User: The target is an ASCH domain-containing protein from Enterococcus, possibly just one domain of it, and the binder is a nanobody.

Target sequence: MEQQHPTIHTLKIETEFFKAVKERRKTFEIRKNDRNFQVGDILILEEYMNGMYLDDECEAEVIYITDYAQREGYVVLGIELH

Starting nanobody: QVQLQESGGGLVQAGGSLRLSCAASGSVVSLALTTWYRQAPGKQREWVATMFSSGNKRYASSVEGRFTLSRDNAKNTVYLQMNSLKPEDTAVYYCNLYENREHYWGQGTQVTVSS

Predicted starting complex, target first:
């Protein structure tokens, strides 16, 4: 029996992309799938610039995943900002 | 440091209700990402429900419609209202708080649902 449950992933996101996500203009993340992302997983996107955390973050849910037309090992994560 | 204390567990008949509390104390800044898990004897720990810092909620399919999350920010407490309880809900229930890039866990509270 397979158990599905969300994994919480903490990811760094550069300031310009963080702003676009927070403004709900960027509804996706392109990431190397070294975390085995699954639909339903929770992303904590931590704002980061020049080697420093900026003490802001947002919470998103992975609602779609595809590797179509991506470089090997990369996925596009469709996200819903919470 | 943050400490979490679960409470509200106990013995209840099938079809009954319990309300679990997860109270945070210490240097709590906010009730950010809060998650309930449960673990029955001999089983792996299972995700139950998550409350996002926004107040949005997600539930495991096995409990959706029966369990409801809520919180009281003034008391730094998250609640899990458990209705229509089944023997399959018998487990130790744990809460987890993710805050300031750290996970904090409570000690757990036992829920036993008799048929």
């Amino acid at each position: 029996m397979e158990q599905q449950h969300p994994t919480i992933h903490t990811l760094k996101i550069e300031t310009e992309f963080f702003k676009a996500v927070k403004e709900r203009r960027k509804t996706f993340e392109i990431r190397k799938n070294d975390r085995n992302f699954q639909v339903g997983d929770i992303l904590i996107l931590e704002e980061y610039m020049n080697g420093m955390y900026l003490d802001d973050e947002c919470e998103a849910e992975v609602i779609y995943i595809t590797d179509y037309a991506q470089r090997e090992g990369y996925v596009v994560l469709g996200i819903e900002l919470h | 440091q943050v400490q979490l204390q679960e409470s509200g567990g106990g013995l209840v008949q099938a079809g009954g209700s319990l309300r679990l509390s997860c109270a945070a104390s210490g240097s709590v800044v906010s009730l950010a990402l809060t998650t309930w898990y449960r673990q029955a004897p001999g089983k792996q720990r299972e995700w139950v429900a998550t409350m996002f810092s926004s107040g949005n909620k997600r539930y495991a399919s096995s409990v959706e419609g029966r369990f409801t999350l809520s919180r009281d920010n003034a008391k730094n407490t998250v609640y899990l209202q458990m209705n229509s309880l089944k023997p399959e809900d018998t487990a130790v229930y744990y809460c987890n708080l993710y805050e300031n890039r750290e996970h904090y866990w409570g000690q757990g509270t036992q829920v036993t649902v008799s048929s």

How does this design sit on the target?

Model: It lies across the target's strands and neighbouring loops. With each chain numbered sequentially, not by an antibody scheme, Leu33 in CDR1 rests on target Ile8, and framework Trp47 meets target His5 and Pro6.

In CDR2, Thr50 and Phe52 cover target Ile42, Ser53 and Asn56 hydrogen-bond to target Glu59 and His82 respectively, and Arg58 pairs with target Glu61. In CDR3, Tyr98 contacts target Thr10 and Ile44, while Arg101 reaches target Glu46 and Tyr53.

All structures and binding outcomes here are computational estimates, and none has been measured.

User: Does the nanobody mutation Ser54→Thr improve or worsen binding?

Model: It worsens predicted binding. Ser54 in CDR2 only grazes target Glu59 and His82, yet with threonine the nanobody has no reliable placement. Such light contacts do not explain the loss.

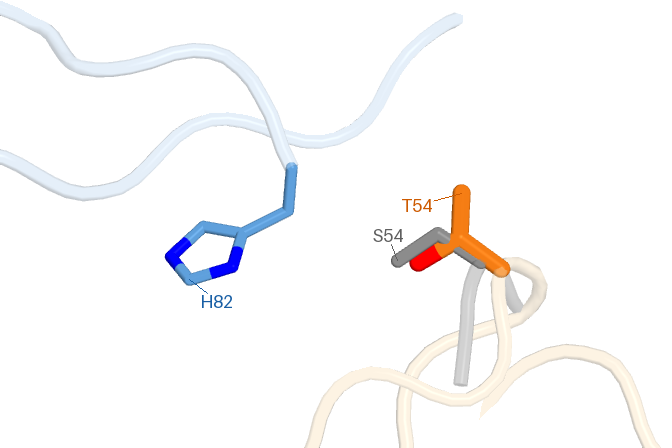
Ser54→Thr beside target His82, with the old side chain gray, the new one orange and the target blue. Only one of the repeated predictions is pictured each time, with dashes for its possible hydrogen bonds; only those that persist from model to model count as bonds in the text.

User: Does binding rise after Phe52→Asn?

Model: No, it is predicted to fall sharply. Phe52 lies against target Ile42, Glu59 and His82, and the variant has no convincing pose. A small polar amide probably cannot replace the ring's broad packing surface.

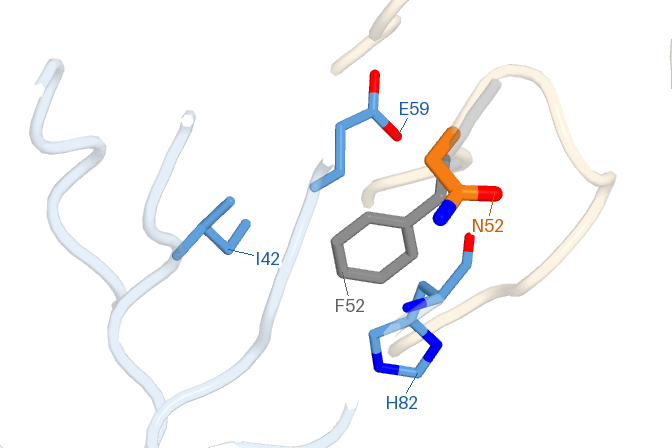
Phe52→Asn overlaid on the earlier pose, with target Ile42, Glu59 and His82.

User: Does the variant with Ala32→Arg and Ser53→Asn bind less well than the reference, our best design so far?

Model: Yes, far less well in the prediction. Ala32 brushes target Glu59, which Ser53 holds through backbone and side-chain hydrogen bonds. The variant cannot be placed with confidence. Larger residues may crowd the glutamate, though neither mutation can be blamed alone.

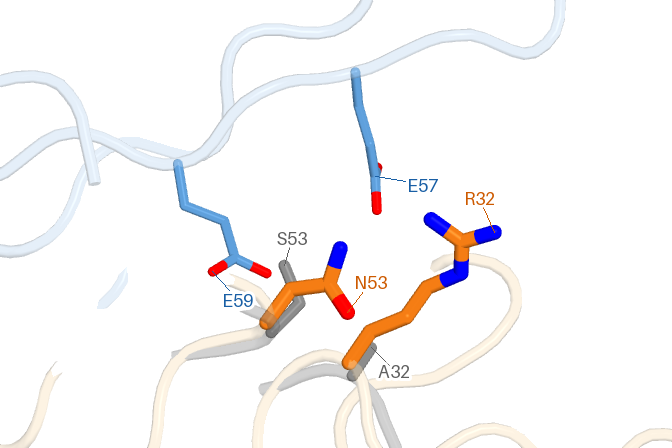
Ala32→Arg and Ser53→Asn overlaid on the earlier pose, with target Glu57 and Glu59.

User: Does Tyr98→Leu help or hurt?

Model: Neither; the prediction looks neutral, so the starting design remains the reference. Tyr98 hydrogen-bonds to target Thr10 and leans on Ile44. Leucine only skims these and target Glu46, but the nanobody sits differently, which may offset the loss.

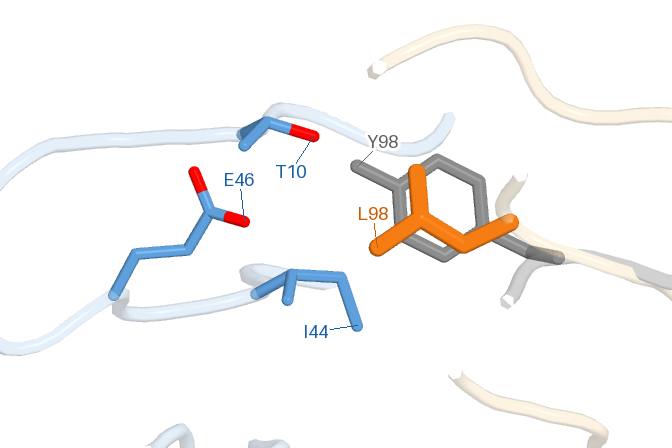
Tyr98→Leu with target Thr10, Ile44 and Glu46.

User: Tell me whether binding rises after Arg101→Leu.

Model: No, computed binding falls steeply. Arg101 lies along target Glu46 and Tyr53 and forms a salt bridge with the glutamate. Leucine gives no dependable pose, plausibly because it lacks both the reach and the positive charge.

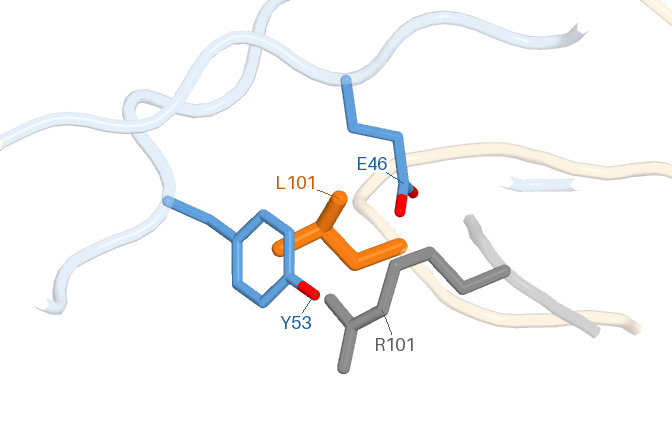
Arg101→Leu with target Glu46 and Tyr53.

User: Does the Ser53→Thr variant bind less well than the reference?

Model: No, it is predicted to bind better, and it becomes the reference. Threonine keeps the backbone and side-chain hydrogen bonds to target Glu59. The unchanged contacts do not explain the gain, though the added methyl may steady the hydroxyl in a useful orientation.

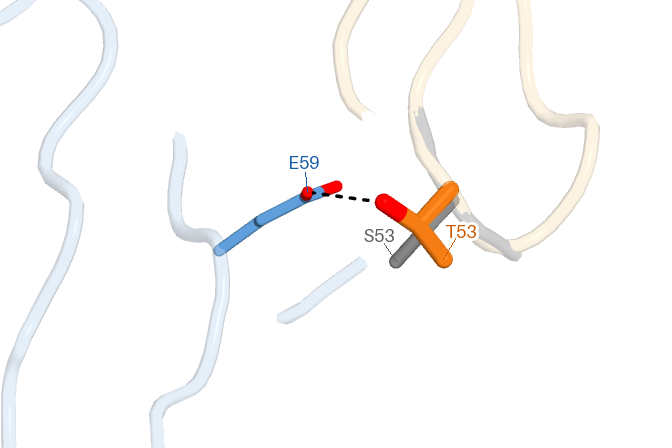
Ser53→Thr with target Glu59.

User: Do Thr53→Arg and Asn56→Gln together improve or worsen binding?

Model: They greatly worsen modelled binding. Thr53 hydrogen-bonds to target Glu59, and Asn56 bonds to and rests against target His82. No trustworthy pose emerges for the variant. Longer side chains may overshoot these close partners, even where the charge looks suitable, but this step does not separate their effects.

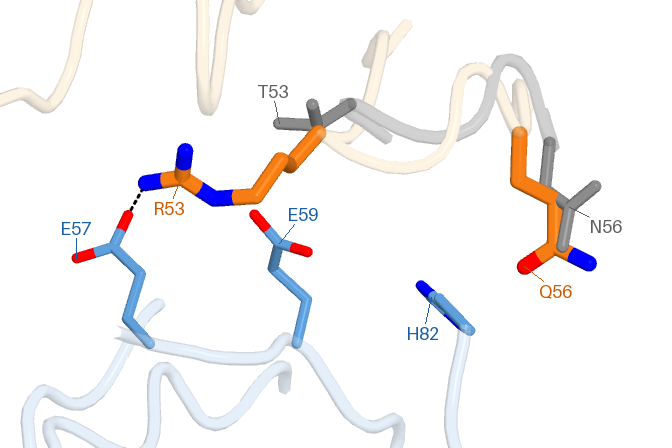
Thr53→Arg and Asn56→Gln with target Glu57, Glu59 and His82.

User: Does binding go up with Arg58→Met?

Model: Yes, predicted binding rises, and Met58 joins Thr53 in the reference. Before this step, Arg58 forms salt bridges with target Glu61 and Glu80. Methionine instead packs against target Ile42 and Glu61, while binder Leu33 loses its contact with target Ile8. Exposed salt bridges compete with water, so covering the hydrophobic isoleucine may be worth more.

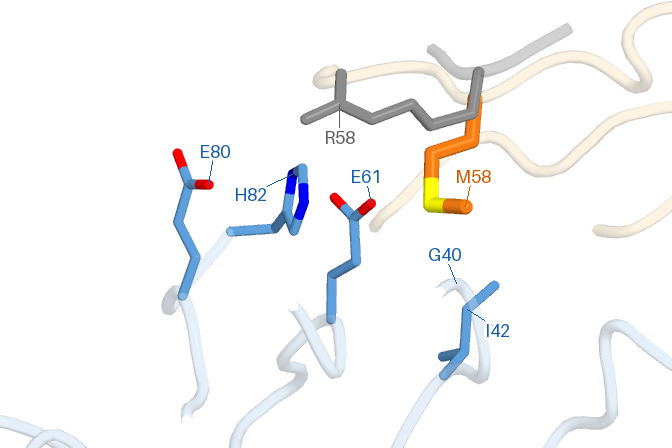
Arg58→Met with target Gly40, Ile42, Glu61, Glu80 and His82.

User: Is binding weaker with Asn56→His and Arg101→Trp?

Model: Yes, it is expected to be much weaker. In the reference, Asn56 engages target His82, and Arg101 lies on target Glu46 and Tyr53, with its salt bridge now going to Asp55. The variant's placement is uncertain. Losing the charge is a plausible cause, although His56 may contribute.

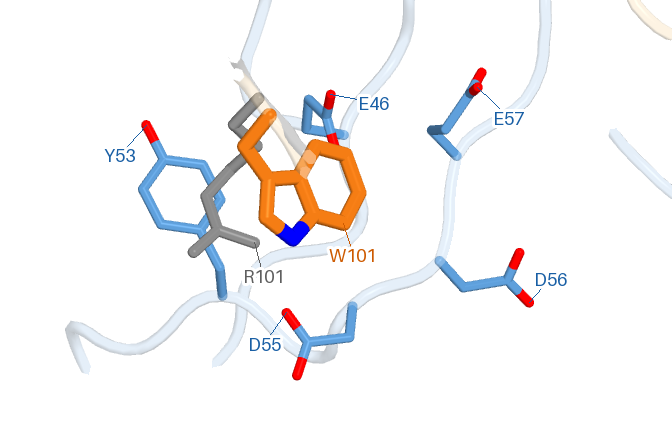
Arg101→Trp overlaid on the earlier pose, near target Glu46, Tyr53 and Asp55.

User: Is binding better or worse with Thr53→Ser and Arg101→Tyr?

Model: Far worse, by prediction. Thr53 bonds to target Glu59 and Arg101 pairs with target Asp55, whereas the variant yields no credible pose. Serine makes the same bonds to Glu59 in the starting design, so suspicion falls mainly on the uncharged Tyr101, though it is not tried alone.

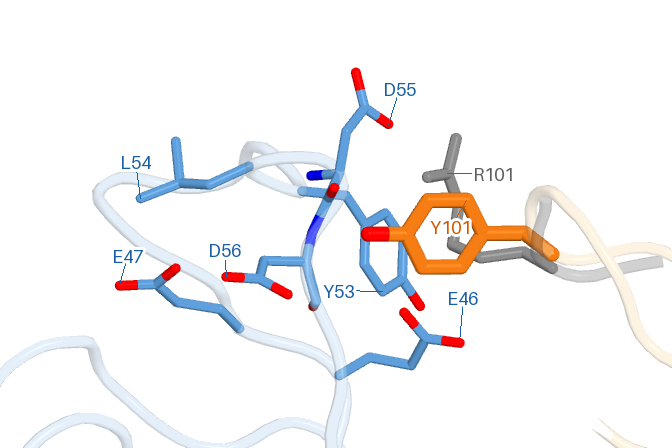
Arg101→Tyr overlaid on the earlier pose, near target Glu46, Tyr53 and Asp55.

User: Determine whether binding rises after Met58→Tyr.

Model: No, modelled binding drops a long way. Met58 fits against target Ile42 and Glu61, and tyrosine leaves the nanobody without a clear placement. A rigid, bulky ring may not fit where the flexible methionine and arginine do.

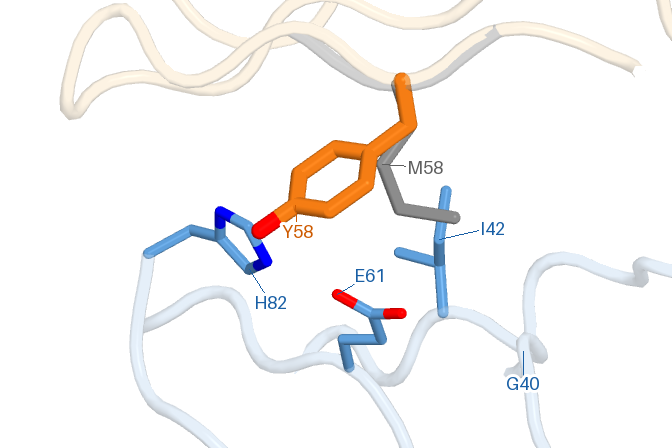
Met58→Tyr overlaid on the earlier pose, with target Gly40, Ile42, Glu61 and His82.

User: Does the Leu33→Val variant bind less well than the reference?

Model: Yes, it is predicted to bind far less well. In the current reference, Leu33 sits against target Ile44 and Glu59. Valine scarcely reaches Ile44 and the pose shifts, suggesting that length matters here as well as hydrophobicity.

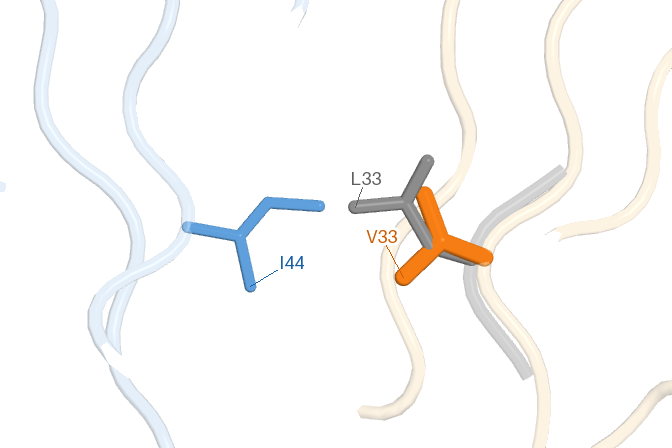
Leu33→Val beside target Ile44, with the old binder overlaid on the new pose.

User: Do Leu33→Pro and Arg101→Asn help or hurt?

Model: They hurt predicted binding badly. They replace the leucine on target Ile44 and the arginine paired with target Asp55, and no reliable pose remains. Proline may distort the backbone, and asparagine is short and neutral; either could be responsible.

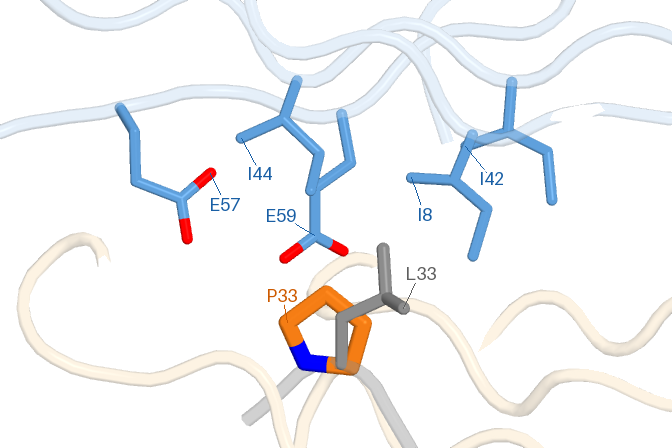
Leu33→Pro overlaid on the earlier pose, near target Ile8, Ile42, Ile44 and Glu59.

User: Does binding increase after Leu33→Tyr?

Model: No, computed binding falls heavily. Leucine nestles against target Ile44 and Glu59, but the tyrosine variant has no well-defined placement. Its ring is probably too large for the space.

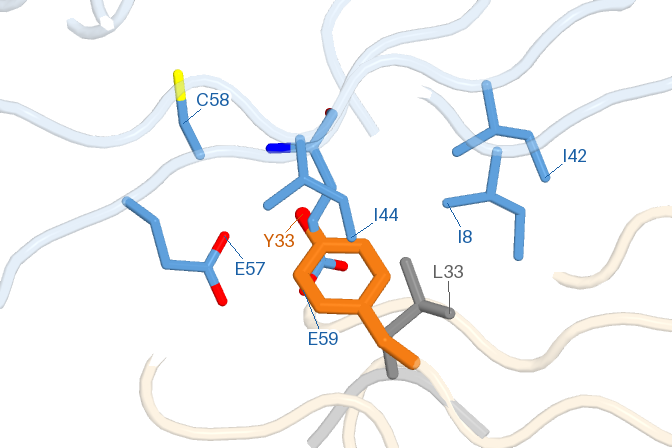
Leu33→Tyr overlaid on the earlier pose, near target Ile8, Ile42, Ile44 and Glu59.

User: Is the Ser54→Asn variant a weaker binder than the reference?

Model: Yes, much weaker in the prediction. Serine and asparagine both just brush target His82, but neighbouring binder Asn56 loses its packing on that histidine. This suggests a disturbed loop, though it hardly accounts for so large a drop.

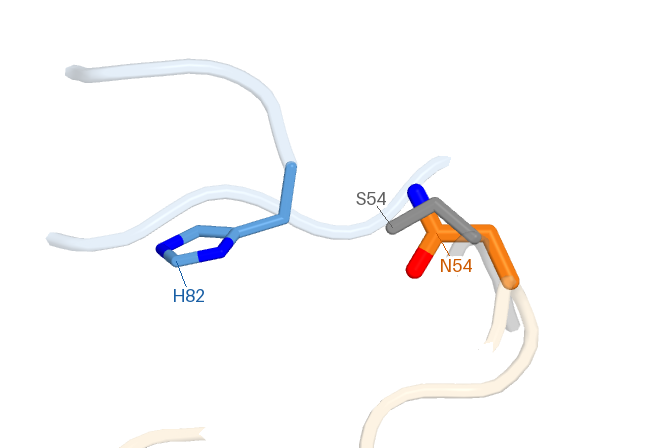
Ser54→Asn with target His82.

User: Do Leu31→Ser and His103→Phe improve or worsen binding?

Model: They improve predicted binding, and both enter the reference. Position 31 in CDR1 makes no consistent target contact before or after. His103 in CDR3 makes none either, but phenylalanine settles onto target Ile8 and Thr10. Binder Thr53 also gains packing on target Glu59, as does binder Tyr98 on target Thr10. The nonpolar ring is an appealing explanation, but its effect cannot be separated from that of Ser31.

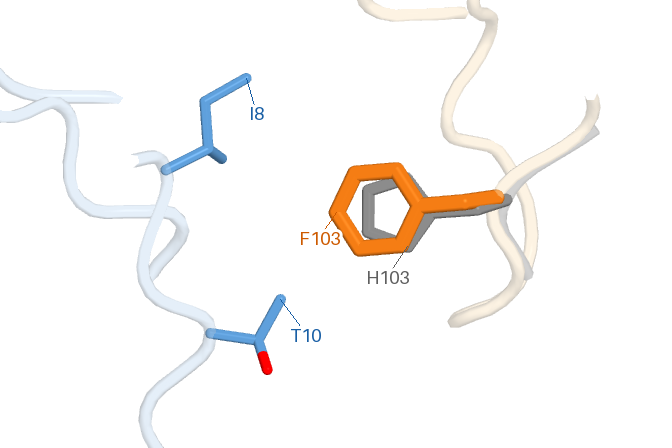
His103→Phe with target Ile8 and Thr10.

User: Does binding rise after Leu33→Val with Tyr98→Ala?

Model: No, it is expected to fall sharply. Leu33 contacts target Ile44 and Glu59, while Tyr98 now covers target Thr10 and Ile44 and hydrogen-bonds to Glu46. The variant has no convincing pose, perhaps because shrinking both uncovers Ile44. Val33 alone is damaging in an earlier step, so alanine's share is unclear.

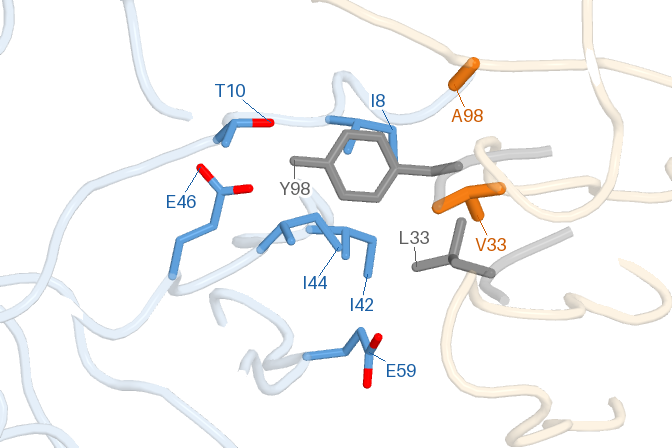
Leu33→Val and Tyr98→Ala near target Thr10, Ile44, Glu46 and Glu59.

User: Does the Leu33→Met variant bind less well than the reference?

Model: Yes, modelled binding is far weaker. Leucine's fit against target Ile44 and Glu59 gives way to an uncertain placement. Methionine is also hydrophobic and similar in size, so leucine's branched shape seems to matter.

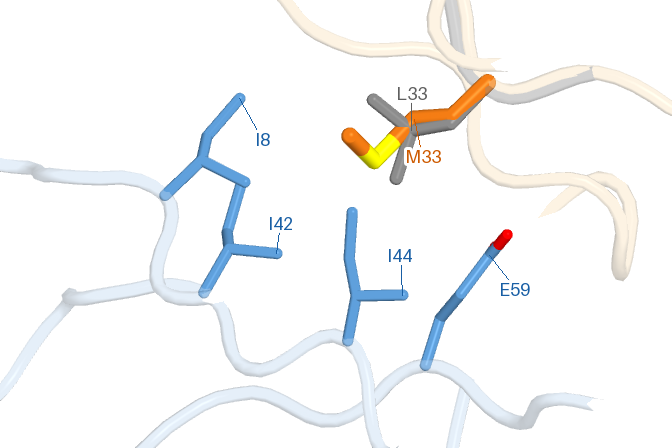
Leu33→Met overlaid on the earlier pose, with target Ile8, Ile42, Ile44 and Glu59.

User: Which design comes out best overall?

Model: The one carrying Leu31→Ser, Ser53→Thr, Arg58→Met and His103→Phe. It is predicted to bind far better than the start, with a confidently modelled interface.

Final nanobody: QVQLQESGGGLVQAGGSLRLSCAASGSVVSSALTTWYRQAPGKQREWVATMFTSGNKMYASSVEGRFTLSRDNAKNTVYLQMNSLKPEDTAVYYCNLYENREFYWGQGTQVTVSS

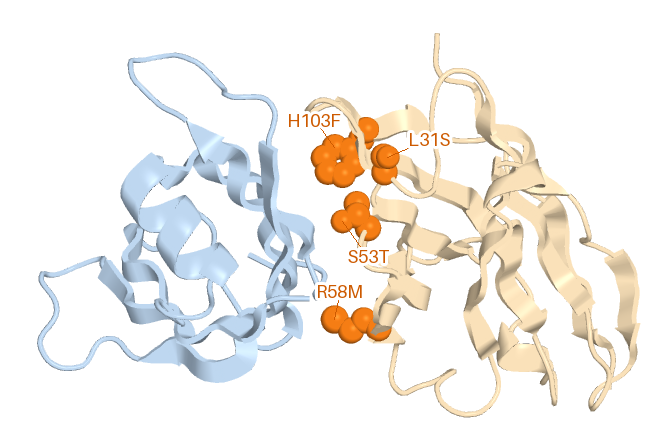
The whole final complex, with the target pale blue, the binder pale orange and side chains that differ from the start as orange spheres.

User: What does this target want from a binder?

Model: The predictions favor closely fitted nonpolar cover over the target's strands. That means binder Phe52 and a flexible Met58 beside Thr50 on target Ile42, Leu33 on target Ile44, and Phe103, introduced together with Ser31, on target Ile8 and Thr10. Binder Tyr98 adds to this cover, although leucine there looks neutral in the starting design.

Around that patch, they favor a small hydroxyl side chain at binder position 53 for target Glu59, preferably threonine. They also favor compact Ser54 and Asn56 beside target His82, whose backbone Ser54 hydrogen-bonds to in the final design, and a long, positive Arg101 against target Glu46, Tyr53 and Asp55.

In the binder, they argue against reshaping Leu33, enlarging Ser54, trading Phe52 for a small polar residue, putting tyrosine at position 58 or replacing Arg101 with a neutral side chain.